# Fitting a nanobody to the helices of RteC

This nanobody covers a largely helical surface of the RteC protein from Prevotellaceae, where leucines, isoleucines and aromatic rings lie among charged side chains.

The target sequence: MTNKRKLKKAINKICNDLFAECIAYSLYNGKHDNENVDTILASIININSDFVKRISHPEPGMKPKSYYKKILNDFDKSIYEVIDNICNLG

The starting nanobody: QWQLVESGGGLVQAGGSLRLSCTASGRPLSWYDIGWYRQTAGNEREWVAFIDTGGSTDYADSVKGRFTISRDNAKNTVYLQMNSLKPEDTAVYYCAREFRLLWGRRIAVYWGQGTPVTVSS

Backbone model:
Amino acid sequence: MTNKRKLKKAINKICNDLFAECIAYSLYNGKHDNENVDTILASIININSDFVKRISHPEPGMKPKSYYKKILNDFDKSIYEVIDNICNLG
Amino acid sequence: QWQLVESGGGLVQAGGSLRLSCTASGRPLSWYDIGWYRQTAGNEREWVAFIDTGGSTDYADSVKGRFTISRDNAKNTVYLQMNSLKPEDTAVYYCAREFRLLWGRRIAVYWGQGTPVTVSS
């Protein structure tokens, strides 16, 4: 059984690390006004908020094990896309 | 295009040692968690070792006690010291920027071209 508080902390930490990665890119490449960096930062904020909300407000009618498994899979997919976008900067 | 660069591979006898290096230009490695991976022909890359920004390390069971990962921030370098090498350690070795995700999952990016290691019996 997944502890909601522990899971939210992990999600926040992962999203904060990715946010810091994007900020580091801006600082070291001198392209802080790059609209692509801003788009990625916004998506990280939205992903963080969305998945914390999903953990806090489970979908009625779904079993807890299936519900959290789906959340975790969806989060991993979203994070993989963010990492892809970061790697394609420049 | 930013990439990590591996070096230090070569031919060595079983029981011998090698030290691999992982460097980058333009970005300080001290900001990143770094992992070492290896790949034999026809197989997927296998995780070997990990070091975080604080210097905490972790190893695959197959290399524990024989391999040591370390970092020297002044030289902007991450090392993999490989001791007591076995023919099974023969592979191309890669370093990568590693993200650790939920449930112990790992994503590795910014791969270099790798450094080949051959351990002869």

Residues are numbered sequentially along each chain, without an antibody scheme. The binder's CDR3 loop spans the target's hydrophobic surface, including Ile14, Leu72 and Ile83, and reaches Asp76. CDR1 lies beside the target's Glu21 and Tyr28. All structures and outcomes here are computed predictions about the interface, not measurements.

## 1. L102M

Is L102M bad news for binding? No, the prediction is neither good nor bad. In CDR3, Leu102 nestles against the target's Leu7, Ala10, Ile14, Leu72 and Phe75, whereas methionine touches Ala10, Ile11 and Leu72. A flexible hydrophobic substitute apparently suits this patch too, but with nothing gained, leucine stays.

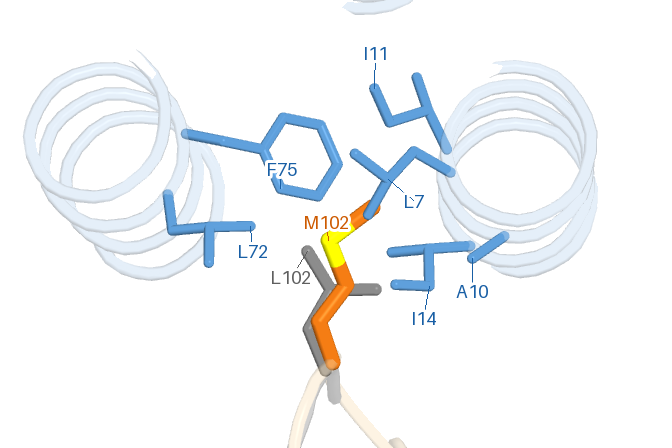
L102M, with the old side chain gray, the new one orange, and target residues Leu7, Ala10, Ile11, Ile14, Leu72 and Phe75 blue. In every panel, a dashed line is a polar contact in that particular model; some don't hold up in repeat predictions, and the text doesn't count them.

## 2. Y110F

True or false: the Y110F variant and the starting design bind about equally? False; the variant is predicted to bind worse. Tyr110 in CDR3 rests on the target's Cys87. Phenylalanine lacks only the hydroxyl, suggesting that this group matters, but the variant cannot be placed reliably enough to show why.

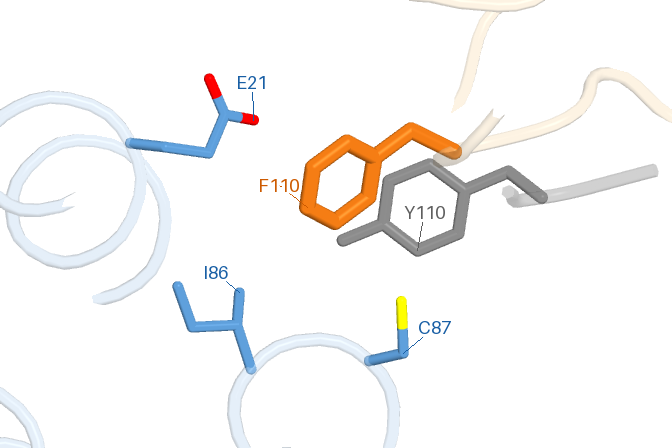
Y110F beside the target's Glu21, Ile86 and Cys87.

## 3. P28M

Does P28M leave the target bound more firmly? No, about as firmly in the model. Pro28 in CDR1 touches the target's Tyr28, while methionine finds no lasting partner. Elsewhere, the binder's Arg27 loses its salt bridge to target Glu21, and its Tyr110 gains a hydrogen bond to the backbone of target Cys87. Such changes may offset each other, and proline stays.

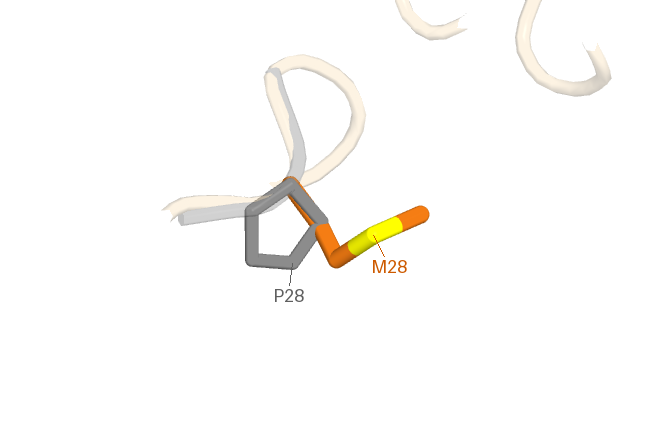
P28M, with the old binder laid onto the new pose and no target residue close enough to draw.

## 4. R105F/V109G

Suppose R105F/V109G were present: would this be a poorer binder? No, it is predicted to be a better one, and both CDR3 mutations carry forward. Phe105 gives up arginine's salt bridge to target Asp76 without finding a steady contact, and Gly109 only grazes target Cys87, where valine sat.

The gains come elsewhere in the loop: Phe99 reaches target Cys87, the Leu102 backbone hydrogen-bonds to target Asp76, and Trp103 hydrogen-bonds to target Asn73. The loop may settle more favorably, though this pair cannot tell us which mutation is responsible.

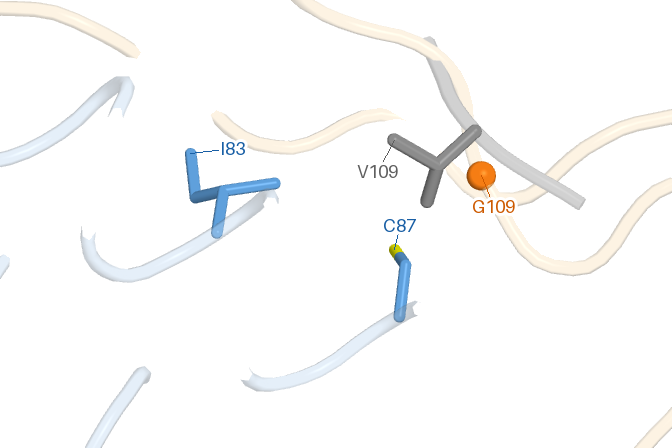
V109G beside the target's Ile83 and Cys87.

## 5. W103R

Is the binder worse after W103R than the best design so far? No, its predicted binding is better, and the mutation is kept. Like tryptophan, Arg103 in CDR3 touches target Leu72 and hydrogen-bonds to Asn73 and, through its backbone, to Asp76. A positive charge near that acidic residue may help, but no new contact explains the gain.

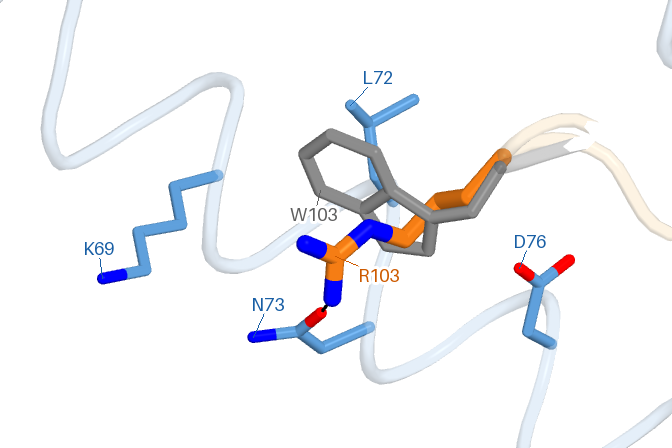
W103R among the target's Lys69, Leu72, Asn73 and Asp76.

## 6. G26P/L102N

Does G26P/L102N spell trouble for binding? Yes, the prediction is far worse, with no dependable pose. Asparagine puts a polar amide where the binder's Leu102 fills the target's hydrophobic patch. Proline restricts CDR1 at Gly26, which only brushes target Tyr28. Either change could be costly.

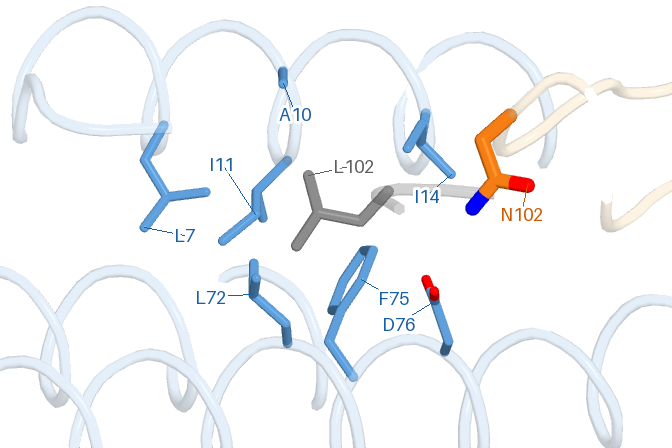
L102N laid onto the earlier design's pose, with target residues Leu7, Ala10, Ile11, Ile14, Leu72, Phe75 and Asp76.

## 7. R100G

The R100G variant binds about as well as the best design so far: true or false? False; its computed binding is far worse, and its placement is uncertain. Arg100 in CDR3 hardly touches target Ile14, so direct contact explains little. Glycine may make this stretch of the loop too flexible.

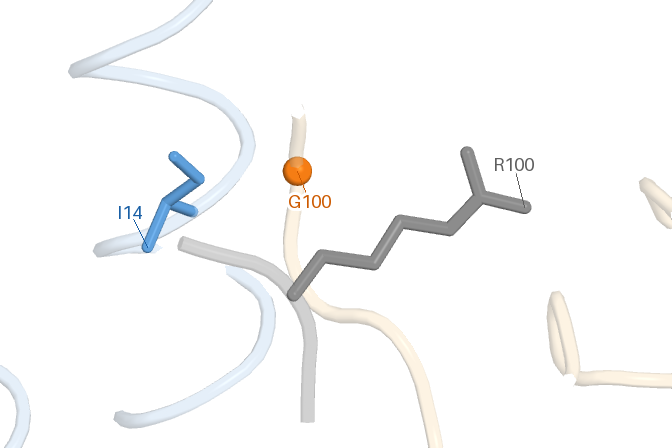
R100G beside the target's Ile14.

## 8. G26V/L102R

Is the target held more firmly with G26V/L102R? No, less firmly, according to the prediction. The binder's Val26 finds no stable partner, while its Arg102 keeps only Leu72 of the target patch and loses the backbone bond to Asp76. The whole pose shifts. A charge probably fits this greasy site poorly, although the CDR1 mutation may contribute.

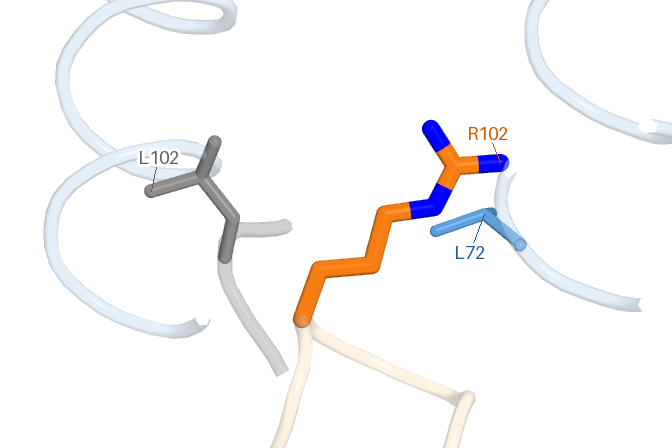
L102R near target Leu72, with the old binder laid onto the new pose.

## 9. R27Y

Would R27Y make this a poorer binder? Yes, a far poorer one in the model. Tyrosine in CDR1 lies against the target's Tyr25 and Tyr28 and hydrogen-bonds to Asn29, but arginine's salt bridge to Glu21 disappears. The binder's framework residue Gln1 also loses hydrogen bonds to the target backbone. The new contacts seem unable to repay those losses.

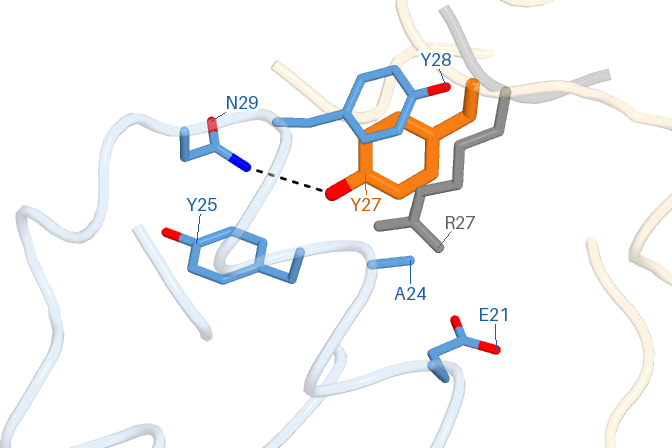
R27Y with the target's Glu21, Ala24, Tyr25, Tyr28 and Asn29.

## 10. R103P

Does the nanobody bind worse after R103P? Yes, it is predicted to. The binder's Arg103 engages target Leu72, Asn73 and Asp76, whereas proline holds none of them steadily, and the pose moves. Proline cannot donate a backbone hydrogen bond, and its ring may also distort CDR3.

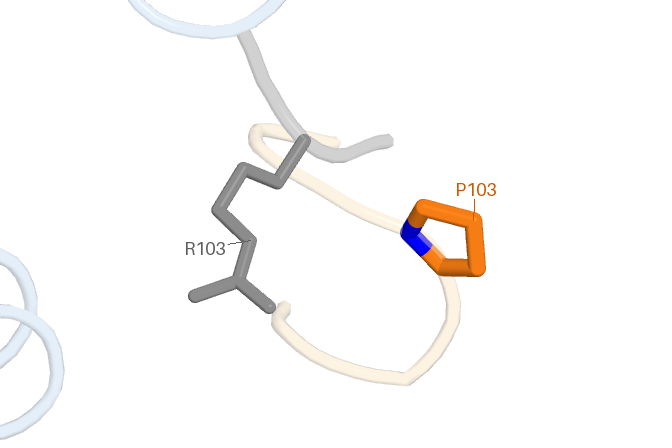
R103P, with the old binder laid onto the new pose and no target residue near enough to show.

## 11. F105R

Is F105R bad news for the binder? No, it is good news for predicted binding, and this becomes the best design so far. Restoring the original arginine replaces an unengaged CDR3 ring with a salt bridge to target Asp76, although the binder's Arg103 loses its backbone bond there. This hints that V109G drove the gain in variant 4, though it is not tested alone.

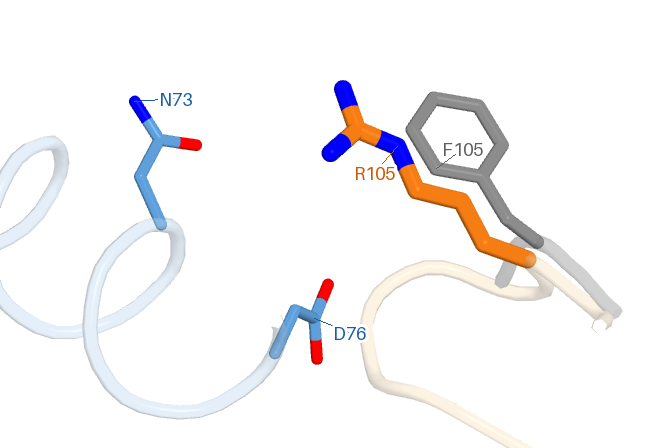
F105R beside the target's Asn73 and Asp76.

## 12. R103Y/I107L

True or false: R103Y/I107L leaves binding about the same? False; it is modelled as far worse. In the best design so far, Arg103 forms a salt bridge with target Asp76 and a hydrogen bond with Asn73. Tyrosine loses both, touching target Leu7 and Leu72. Further along CDR3, Leu107 keeps target Tyr80 but lets go of Ile83. Both mutations may share the blame.

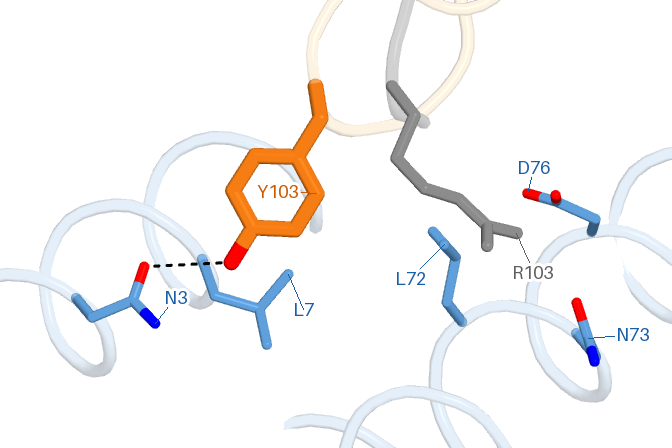
R103Y with the target's Asn3, Leu7, Leu72, Asn73 and Asp76.

## 13. R27F/L101F

Might R27F/L101F give a firmer hold on the target? No, the predicted hold is far weaker, and no reliable pose emerges. In CDR1, phenylalanine cannot replace the Arg27 salt bridge to target Glu21. In CDR3, it may be too bulky where Leu101 meets target Asp76 and Ile79. The two effects cannot be separated here.

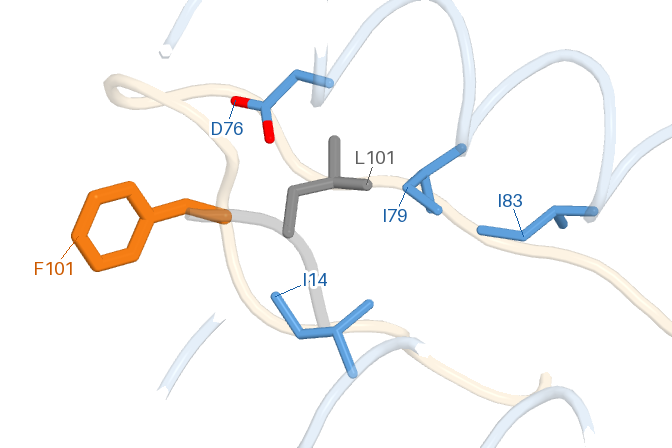
L101F laid onto the earlier design's pose, with target residues Ile14, Asp76, Ile79 and Ile83.

## 14. W31S

Suppose the binder carried W31S: would it bind more poorly? Yes, that is the prediction. Trp31 in CDR1 leans on the target's Tyr28, and serine makes no lasting contact. The binder's Pro28 picks up that tyrosine, but apparently cannot substitute for a broad aromatic ring.

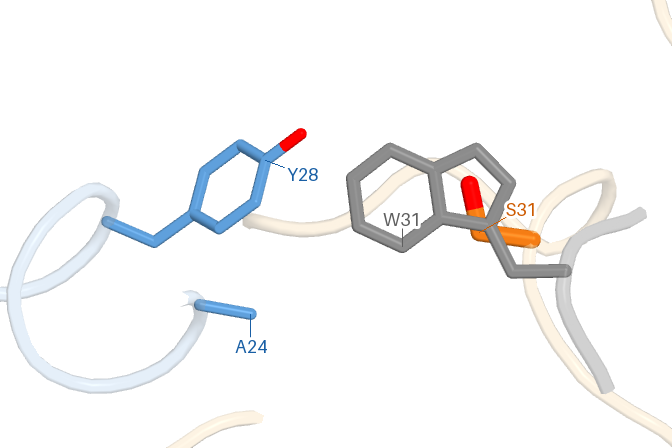
W31S beside the target's Ala24 and Tyr28.

## 15. R103P with Arg105 present

Is the binder worse after R103P now that it has Arg105 again? Yes, predicted binding is far worse. Proline gives up the contacts with target Leu72 and Asn73 and the salt bridge to Asp76, and the pose shifts. The binder's Arg105 gains a hydrogen bond to target Asn73 without rescuing the variant.

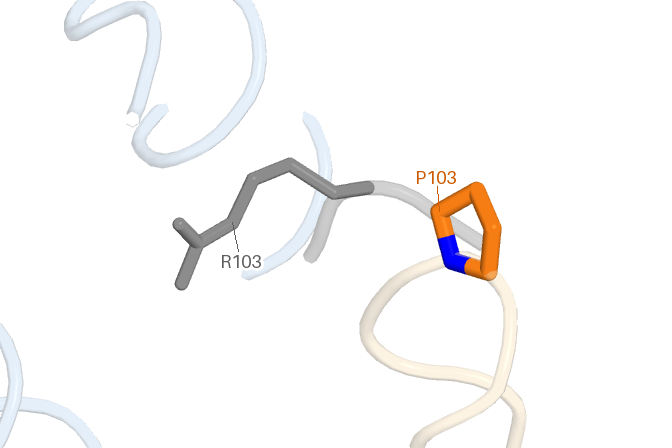
R103P, with the old binder overlaid on the new pose and no target residue within drawing distance.

## 16. L101V

Does L101V hurt binding? Yes, the predicted loss is large. Leu101 in CDR3 rests against target Asp76 and Ile79, while valine meets Ile14 instead. CDR1 contacts rearrange too, with Arg27 leaving target Ala24 and Tyr28. Valine is shorter and branches nearer the backbone, so shape seems to matter here as well as hydrophobicity.

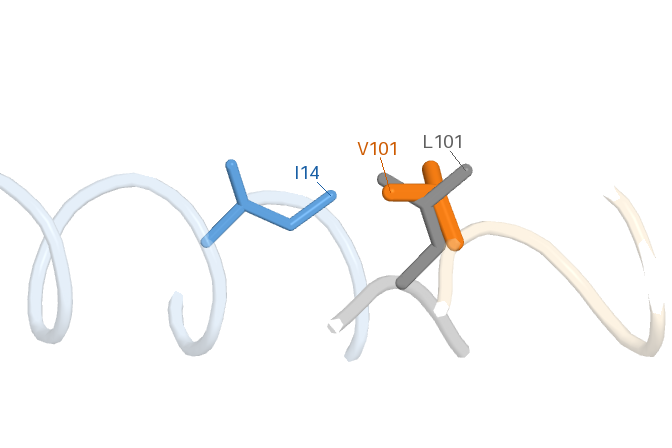
L101V near target Ile14, with the old binder laid onto the new pose.

## What this target wants

The best design overall is variant 11, which differs from the start by W103R/V109G. It is predicted to bind far better than the start, with moderate confidence in the modelled interface.

Its sequence: QWQLVESGGGLVQAGGSLRLSCTASGRPLSWYDIGWYRQTAGNEREWVAFIDTGGSTDYADSVKGRFTISRDNAKNTVYLQMNSLKPEDTAVYYCAREFRLLRGRRIAGYWGQGTPVTVSS

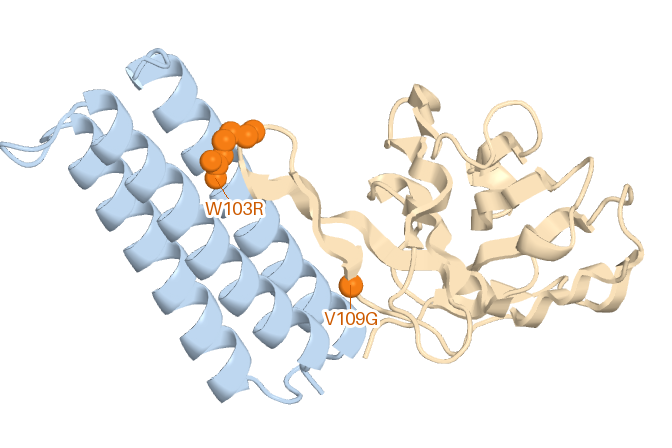
The final complex, with the target pale blue, the binder pale orange and the side chains that differ from the start as orange spheres.

The predictions favor a hydrophobic CDR3 core. The binder's Leu102 fills the target patch around Ile14, Leu72 and Phe75, where methionine is also tolerated. Its Leu101 reaches target Ile79, and its Phe99 and Ile107 cover target Ile83. Near target Cys87, the favored binder has a small Gly109 and keeps Tyr110, which also hydrogen-bonds to target Glu21.

Around that core, the predictions favor positive charges facing the target's acids: binder Arg27 and Arg97 at Glu21, and binder Arg103 and Arg105 at Asp76. They also favor the binder's large Trp31 against target Tyr28.

On the binder, they argue against tyrosine at 27, serine at 31, glycine at 100, valine at 101, proline at 103 and phenylalanine at 110. Polar or charged residues at 102 look unfavorable too, though that evidence comes only from paired mutations.